# Reading a Mixed Interface: A Small Helical Binder on an SprT-like Domain

The target is an SprT-like domain-containing protein, and the site on it poses a mixed chemical problem. Isoleucines, tyrosines and a proline offer greasy and aromatic surface. Close by sit a lysine, two acidic residues and exposed stretches of backbone that call for charge or hydrogen bonds. A good binder has to satisfy both kinds of surface at once.

All structures and outcomes here are computational predictions, not measurements. Whether an edit strengthens, weakens or preserves binding is judged by calculation alone.

Target sequence: MKIEKIKLPIYHGTLIVIKTKKMSKVAAKYDLKNCDDCDAITFVRSNKKGIKKYFVAFENAKPSIIAHETVHVVNYIYQHHCIELDRFNDEPQAYLTGFIFDEIYKSLNKKNGNKQQ

Starting binder sequence: GAADERLWREVKAAGEAWLAQHPDADQELRDQVRGQLYYLENAGKLDHEAFRESFRKNGRRLLRILARLQ

Folding the sequences together gives this model.
């Protein structure tokens, strides 16, 4: 299990990307129900100060799966900041979506500390 | 500009006053007010018109919400 913490720009909170070979380990660590067969899962926790942690855990780095979870993260961030979706001014949502996707993709595709391949 | 700075000052003052006046309010609601203030400060300072528009819309909305939470 590999865990990476990424500070959100502009928004209050942290993105936490988990790469695992076995989702049941993530479920046990975070007390999650009914996710033994999940390829990916998104869930949210608060620390003692009320700062949100947006967890996304993956067994599979397939781009379509990353995109699916990215939508959940963006919606949670918006919900917790009481920001309504705005189809007439969707650029802030588009920037956040791109940021979340890129950070997940990079985290899941990192080599074990190697600078270059 | 100057109007956005006045809006931020008003939003910040209202949000902080509400938090001070309601220490026993639901923790999730208090956390949402803090999150909104965090976002609005950052969005209002960005040199991006789309974020400034989001700041204005969500800043005014927060003022309406806080007025109802009295």
């Amino acid at each position: 299990m590999k865990i990476e913490k990424i500070k959100l720009p502009i928004y209050h909170g942290t993105l936490i990307v988990i790469k695992t070979k076995k989702m049941s380990k993530v479920a046990a660590k975070y007390d999650l129900k009914n996710c033994d067969d999940c390829d990916a899962i998104t869930f949210v926790r608060s620390n003692k100060k009320g700062i949100k942690k947006y967890f996304v855990a993956f067994e599979n780095a397939k781009p379509s799966i990353i995109a699916h979870e990215t939508v959940h993260v963006v919606n949670y961030i918006y919900q917790h900041h009481c920001i309504e979706l705005d189809r007439f001014n969707d650029e802030p949502q588009a920037y956040l979506t791109g940021f979340i996707f890129d950070e997940i993709y990079k985290s899941l595709n990192k080599k074990n500390g190697n600078k270059q391949q | 500009g100057a109007a956005d700075e006045r809006l931020w000052r008003e939003v910040k003052a209202a949000g902080e006053a509400w938090l001070a006046q309601h220490p026993d309010a639901d923790q999730e609601l208090r956390d949402q007010v803090r999150g909104q203030l965090y976002y609005l400060e950052n969005a209002g300072k960005l040199d991006h018109e789309a974020f400034r528009e989001s700041f204005r819309k969500n800043g005014r909305r927060l003022l309406r919400i806080l007025a109802r939470l009295q």

The binder is a 70-residue minibinder that meets the target through helix 2, helix 3 and the loop between them. On helix 2, the binder's Glu28 forms a salt bridge with the target's Lys52, while Tyr38 and Tyr39 lie against the target's Ile10 and Tyr11. On helix 3, Phe51 covers the target's Ile10, Pro92 and Tyr95, Lys57 pairs with Asp86, and Arg61 pairs with Glu84. Each mutant below is compared with the running best, which at first is this starting design.

## The start of helix 3

The first mutant carries Ala50Ile, Glu53Ser and Ser54Met, all on helix 3. In the starting design, Ala50 makes a backbone hydrogen bond to the target's Asn89 and rests on Glu91 and Pro92. Glu53 and Ser54 only graze the target. The mutant is disfavored by the calculation, and the running best stands. Ile50 keeps the backbone bond and adds contact with Tyr95, and Met54 now leans on Pro92. More contact does not bring a better result, and the contacts do not explain why.

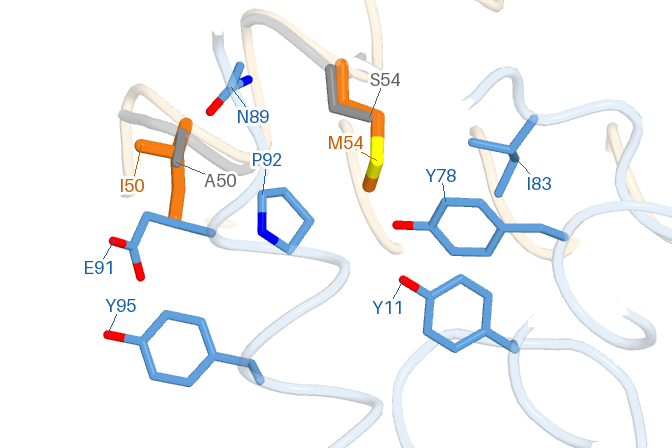
Ala50Ile and Ser54Met near the target's Tyr11, Tyr78, Ile83, Asn89, Glu91, Pro92 and Tyr95, with the old side chains gray, the new ones orange and the target's residues blue. Throughout, dashed lines are the polar contacts of just the one model drawn; only those that persist from model to model count as bonds in the text.

The next mutant combines Leu46Pro in the loop with Phe51Ile and Lys57Gln on helix 3. Leu46 touches the target's Ile10, Phe51 covers Ile10, Pro92 and Tyr95, and Lys57 holds its salt bridge with Asp86. The calculation strongly disfavors the trio, so none of it is kept. The model no longer places the binder with confidence, so the new contacts cannot be read. One possible reason is the loss of the positive charge facing Asp86, though the three edits cannot be separated.

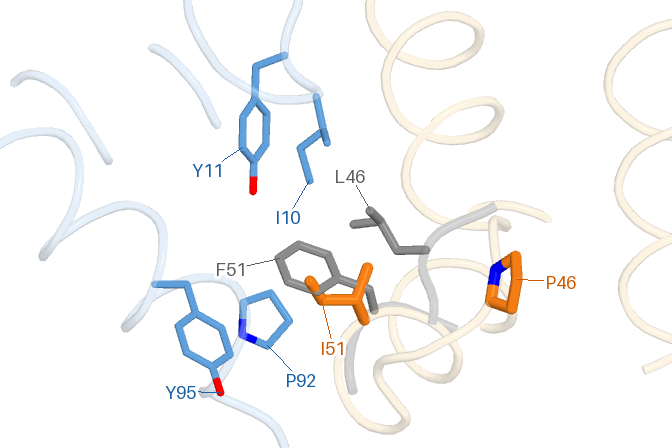
Phe51Ile and Leu46Pro near the target's Ile10, Tyr11, Pro92 and Tyr95.

## Polar positions on helix 2

This mutant has Glu28Asp and Asn42Asp on helix 2, with Glu53Asn on helix 3. Glu28 pairs with the target's Lys52. The side chain of Asn42 hydrogen-bonds to the backbone of Ile10 and also packs there, and Glu53 makes only slight contact with Asn89. The result is strongly disfavored by the calculation, and the running best is unchanged. Asp28 has no steady contact, Asp42 bonds to His12 instead of the Ile10 backbone, and Tyr38 shifts away from Ile10 and Tyr11. Aspartate is one carbon shorter than glutamate, which may leave it short of Lys52.

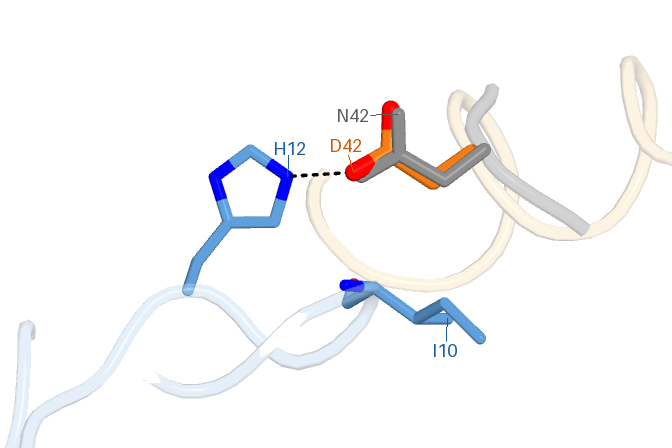
Asn42Asp near the target's Ile10 and His12.

## The loop and the greasy face of helix 3

Here the edits are His48Leu in the loop, and Phe51Met and Ser54Gln on helix 3. His48 and Ser54 have only marginal contacts, while Phe51 covers the target's Ile10, Pro92 and Tyr95. This mutant is favored by the calculation and becomes the running best, with all three edits carried forward. Leu48 now packs against Tyr95, a contact Met51 gives up while keeping Ile10 and Pro92. Gln54 hydrogen-bonds to Tyr78 and touches Ile83 and Pro92, and the binder's Asn58 also reaches Ile83. A likely reason is that leucine suits the aromatic Tyr95 while glutamine adds a polar contact, but the edits came together.

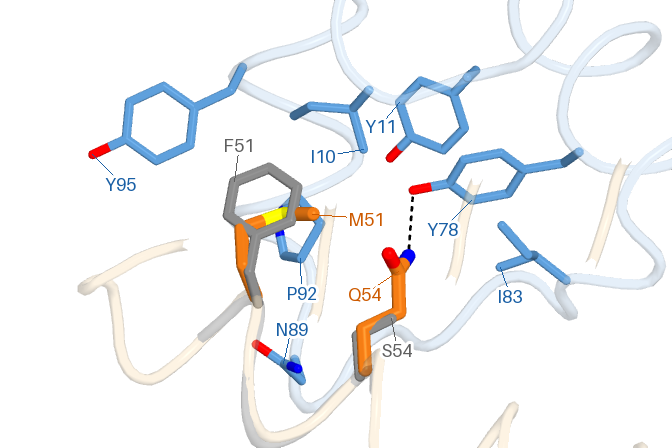
Phe51Met and Ser54Gln near the target's Ile10, Tyr11, Tyr78, Ile83, Asn89, Pro92 and Tyr95.

Leu46Val in the loop and Glu53Arg on helix 3 come next. Leu46 sits on the target's Ile10, and Glu53 now rests against Asn89. The calculation favors the pair, and both edits join the running best. Val46 keeps its contact with Ile10, while Arg53 adds a hydrogen bond to Asn89. Met51 loses its touch on Ile10. The longer, polar arginine may help at Asn89, though the share owed to Val46 is unknown.

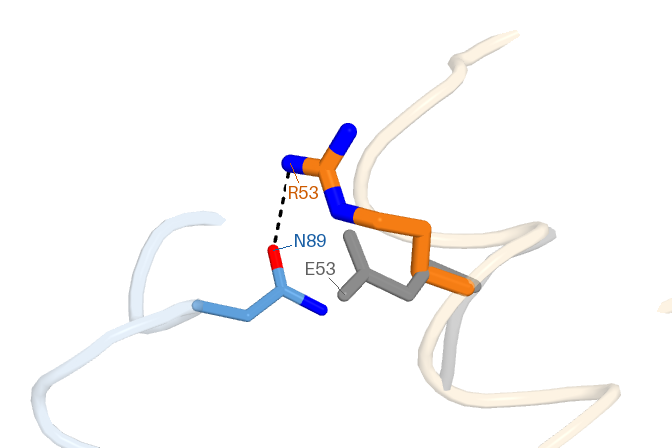
Glu53Arg near the target's Asn89.

## The tyrosine face of helix 2

The next mutant joins Glu28Tyr and Tyr38Phe on helix 2 with Gln54Asn on helix 3. Glu28 pairs with the target's Lys52, Tyr38 packs on Ile10, Tyr11 and His12, and Gln54 bonds to Tyr78 and touches Ile83 and Pro92. Taken together, these edits are strongly disfavored by the calculation and are dropped. Phe38 keeps all three of its neighbors, but Tyr28 turns to Gln79 and His80, and Asn54 retains only Pro92. The loss of Glu28's charge opposite Lys52 is a plausible contributor.

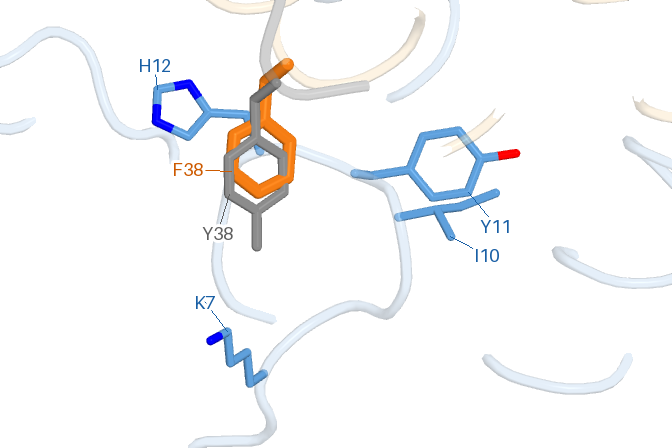
Tyr38Phe near the target's Lys7, Ile10, Tyr11 and His12.

Gly35Leu on helix 2 and Lys57Tyr on helix 3 follow. Gly35 lies close to the target's His12, His80 and His81 with hardly any contact, and Lys57 pairs with Asp86. The mutant is strongly disfavored by the calculation, and the running best holds. No trustworthy placement of the complex emerges, so contacts cannot be compared. Glycine has no side chain, so a likely problem is that leucine needs room this close approach does not offer.

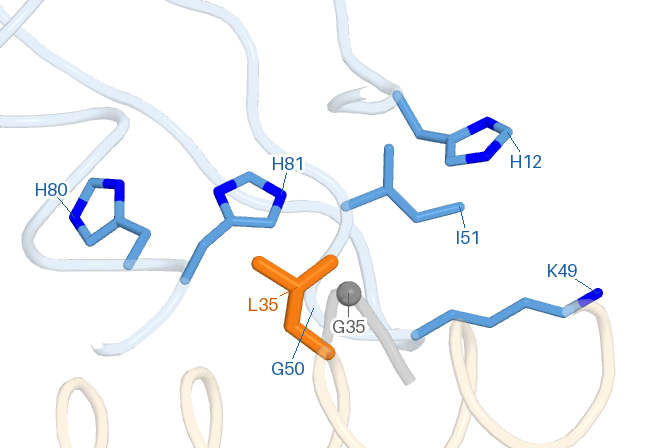
Gly35Leu near the target's His12, Lys49, Gly50, Ile51, His80 and His81.

Next come two helix 2 edits, Gln36Phe and Tyr39Leu. Gln36 touches the target's His81 and Cys82, and Tyr39 spans Ile10, Tyr11, His81 and Ile83. The calculation strongly disfavors this mutant, which is set aside. Phe36 keeps only His81, and Leu39 keeps only Ile10 and Tyr11. Asp31 gains a salt bridge with Lys52, evidently without rescuing the design. Leucine is smaller than tyrosine and not aromatic, which may explain the shrunken contact at position 39.

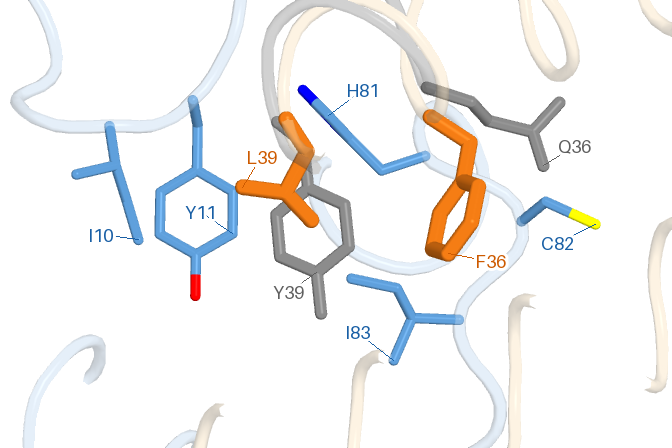
Tyr39Leu and Gln36Phe near the target's Ile10, Tyr11, His81, Cys82 and Ile83.

## Charge on helix 2, size on helix 3

This mutant pairs Glu28Leu on helix 2 with Ala50Leu on helix 3. Glu28 holds the salt bridge to the target's Lys52, and Ala50 combines its backbone bond to Asn89 with packing on Glu91 and Pro92. It is strongly disfavored by the calculation, so the running best remains. Leu28 scarcely meets Lys52. Leu50 keeps the backbone bond but leaves Pro92, and Arg53 loses its hydrogen bond to Asn89. An uncharged leucine cannot replace the salt bridge, a probable part of the cost.

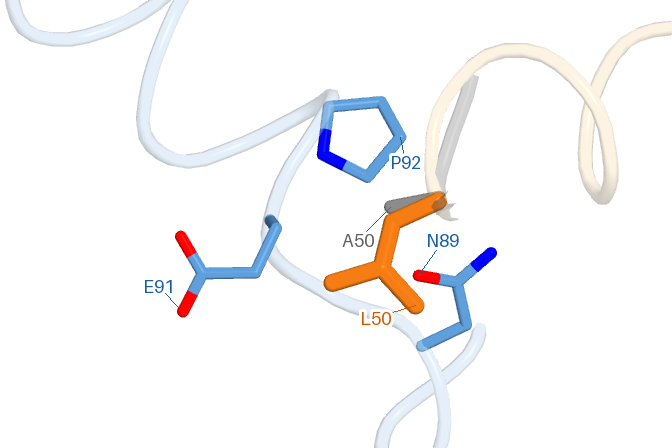
Ala50Leu near the target's Asn89, Glu91 and Pro92.

Asp31Ser on helix 2 is combined with Lys57Arg and Arg61Lys on helix 3. Asp31 packs on the target's Gly50, and Lys57 pairs with Asp86. Arg61 pairs with Glu84 and also bonds to the backbone of Cys82. The calculation neither favors nor disfavors the mutant, and the running best is kept. Ser31 bonds to His80 and to the backbone of Gly50, Arg57 reaches both Glu84 and Asp86, and Lys61 keeps its salt bridge. Both helix 3 edits preserve positive charge, which probably explains the tolerance.

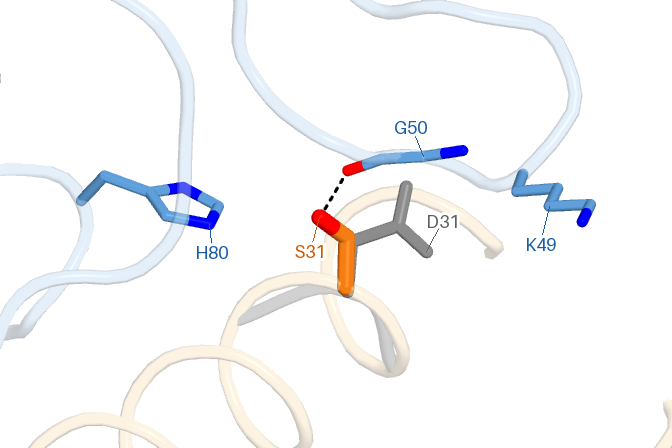
Asp31Ser near the target's Lys49, Gly50 and His80.

Asp31Val and Tyr38Leu on helix 2 now meet Met51Phe on helix 3. Asp31 packs on the target's Gly50, Tyr38 on Ile10, Tyr11 and His12, and Met51 on Pro92. The calculation strongly disfavors the combination, and nothing is carried forward. Phe51 regains Ile10 and Tyr95, yet Leu38 keeps only His12. The loss of an aromatic side chain beside Ile10 and Tyr11 is a reasonable suspect, but not an isolated one.

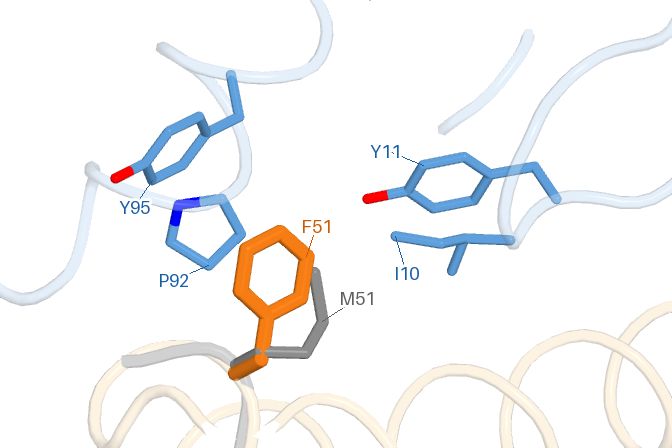
Met51Phe near the target's Ile10, Tyr11, Pro92 and Tyr95.

## The far end of helix 3

The next mutant has Arg53Gly and Arg61Phe. Arg53 bonds to the target's Asn89, while Arg61 pairs with Glu84 and bonds to the backbone of Cys82. It is disfavored by the calculation, and the running best stays. Gly53 hardly meets Asn89, and Phe61 has only a faint contact with Cys82. Gln54 gains a hydrogen bond to Tyr11. Phenylalanine carries no charge to offer Glu84, a likely reason for at least part of the decline.

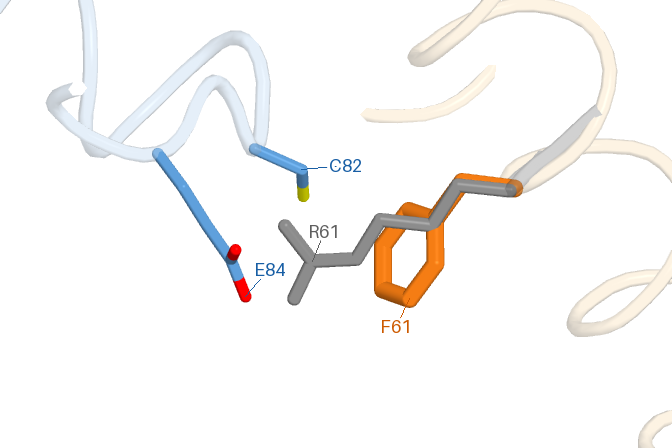
Arg61Phe near the target's Cys82 and Glu84.

Lys57Leu and Asn58Phe sit side by side. Lys57 pairs with the target's Asp86, and Asn58 packs on Ile83. This mutant is strongly disfavored by the calculation and discarded. Leu57 all but loses Asp86, and Phe58 moves from Ile83 to His81. Removing the positive charge opposite Asp86 probably hurts, though the bulk added at position 58 may matter as well.

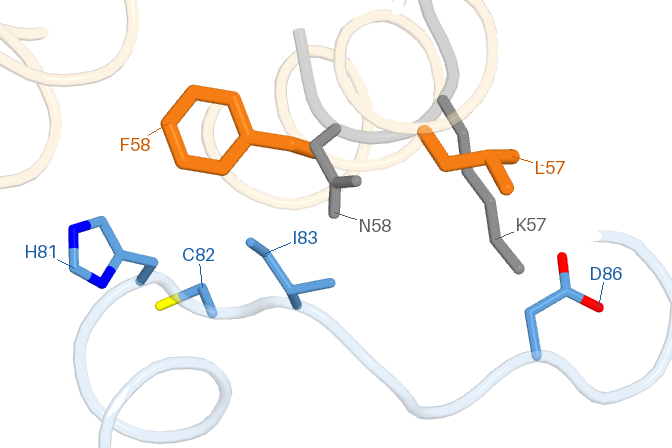
Asn58Phe and Lys57Leu near the target's His81, Cys82, Ile83 and Asp86.

Val46Ser in the loop is joined by Asn58Gln on helix 3. Val46 touches the target's Ile10, and Asn58 touches Ile83. The mutant is neither favored nor disfavored by the calculation, so the running best does not change. Ser46 has no steady contact, while Gln58 keeps Ile83 and bonds to the backbone of Cys82. Lys57 also gains a salt bridge with Glu84. The polar gains may offset the lost greasy contact.

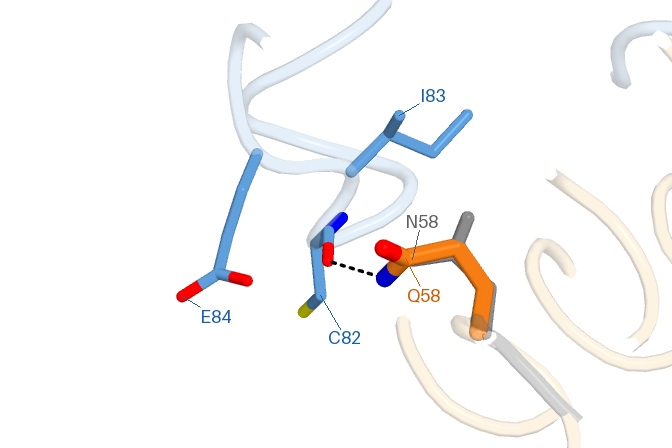
Asn58Gln near the target's Cys82, Ile83 and Glu84.

## Loop and helices together

This mutant carries Leu48Gln in the loop and Ala50Leu on helix 3. Leu48 packs on the target's Tyr95, and Ala50 rests on Glu91 and Pro92 beside its backbone bond to Asn89. The pair is disfavored by the calculation and goes no further. Gln48 makes only passing contact with Tyr95. Leu50 again keeps the backbone bond but gives up Pro92, and Arg53 loses Asn89 altogether. The larger side chain at position 50 may be crowding its surroundings.

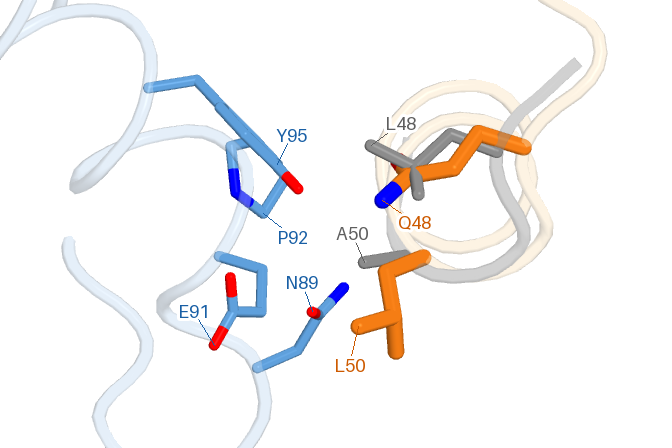
Ala50Leu and Leu48Gln near the target's Asn89, Glu91, Pro92 and Tyr95.

Gln32Met on helix 2 and Asn58Trp on helix 3 come together. Gln32 packs on the target's His80, and Asn58 on Ile83. Strongly disfavored by the calculation, the mutant leaves the running best in place. Met32 moves to Cys82, and Trp58 covers Ile83 and Glu84. However, Asn42 loses its bond to the Ile10 backbone, and Arg61 loses its bond to the Cys82 backbone. The bulk of tryptophan may disturb these neighbors.

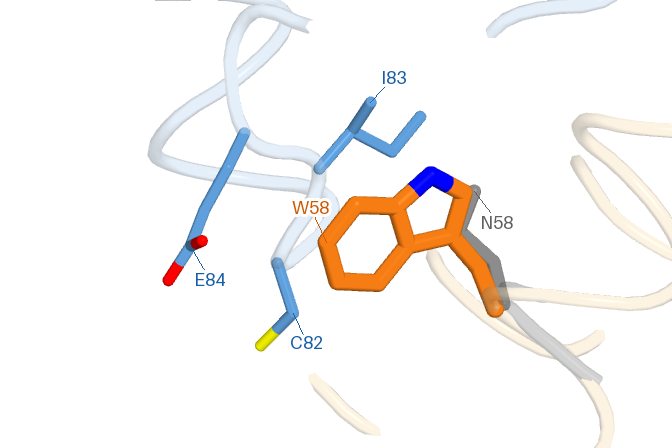
Asn58Trp near the target's Cys82, Ile83 and Glu84.

Gly35Phe on helix 2, Leu48Val in the loop and Asn58Leu on helix 3 make up the next mutant. Gly35 barely meets the target's histidines, Leu48 packs on Tyr95, and Asn58 on Ile83. The calculation strongly disfavors it, and the running best stands. Phe35 touches His12, Lys52, His80 and His81, while Val48 and Leu58 keep their old contacts. But Glu28 loses its salt bridge with Lys52, and Asp31 leaves Gly50. A large ring in place of glycine probably pushes against this close surface.

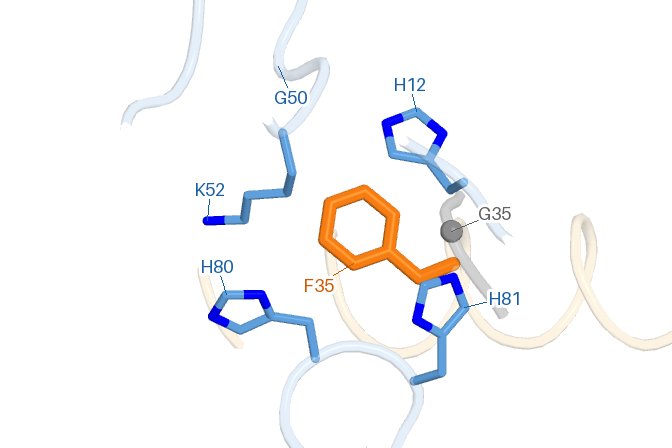
Gly35Phe near the target's His12, Gly50, Lys52, His80 and His81.

Arg53Gly, Gln54Asn and Arg61Lys all lie on helix 3. Arg53 bonds to the target's Asn89, Gln54 bonds to Tyr78 and packs on Ile83 and Pro92, and Arg61 pairs with Glu84. The combination is strongly disfavored by the calculation, and the running best is retained. Gly53 nearly loses Asn89, and Asn54 keeps only Pro92. Lys61 preserves its salt bridge and its bond to the Cys82 backbone. The shorter side chains at positions 53 and 54 are the likelier source of trouble.

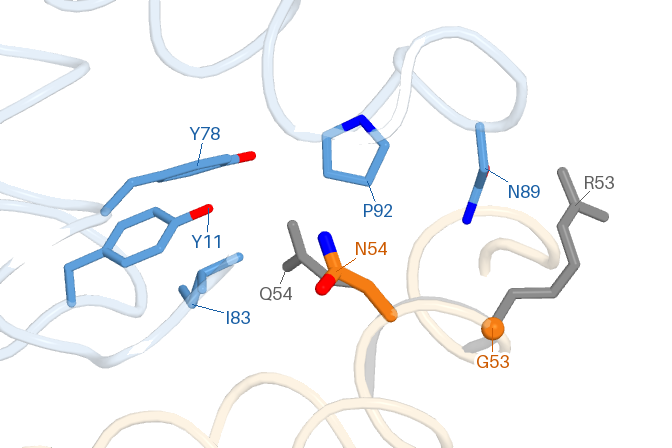
Gln54Asn and Arg53Gly near the target's Tyr11, Tyr78, Ile83, Asn89 and Pro92.

## The whole interface

The overall best is the running best set by Leu46Val and Glu53Arg on top of His48Leu, Phe51Met and Ser54Gln. It is favored by the calculation over the starting design, and its modelled interface is confident.

Final binder sequence: GAADERLWREVKAAGEAWLAQHPDADQELRDQVRGQLYYLENAGKVDLEAMRRQFRKNGRRLLRILARLQ

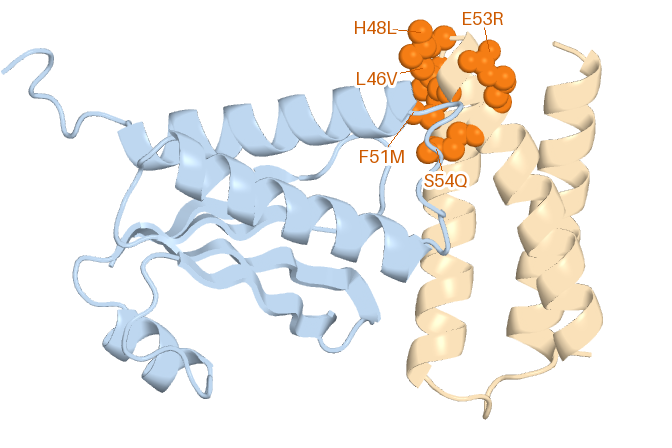
The whole final complex, with the target pale blue, the binder pale orange and the side chains that differ from the start shown as orange spheres.

## What this target wants from a binder

Every mutant combines edits, so these lessons are leanings in the predictions, not isolated effects.

On helix 2, the predictions favor glutamate at position 28, facing the target's Lys52; aspartate, tyrosine and leucine all appear in strongly disfavored mutants. They also favor tyrosines at 38 and 39 against Ile10 and Tyr11, and asparagine at 42 for the Ile10 backbone. Glycine suits position 35, where both larger replacements fare badly. Position 31 seems to accept serine as well as aspartate.

In the loop, leucine at 48 suits Tyr95 better than the alternatives tried. Position 46 looks more forgiving: valine is part of the best design, and serine is tolerated alongside a helpful-looking partner, though proline appears only in a strongly disfavored mutant.

On helix 3, the predictions favor small alanine at 50, methionine at 51, and long polar side chains at 53 and 54 to reach Asn89 and Tyr78. Positive charge belongs at 57 and 61, facing Asp86 and Glu84, and lysine or arginine appears to serve at either. At 58, a modest polar residue, asparagine or glutamine, is preferred to bulky or greasy ones.

What to avoid follows from this: uncharged residues where a salt bridge stands, bulk where the binder runs close to the target, and the assumption that more contact means stronger predicted binding.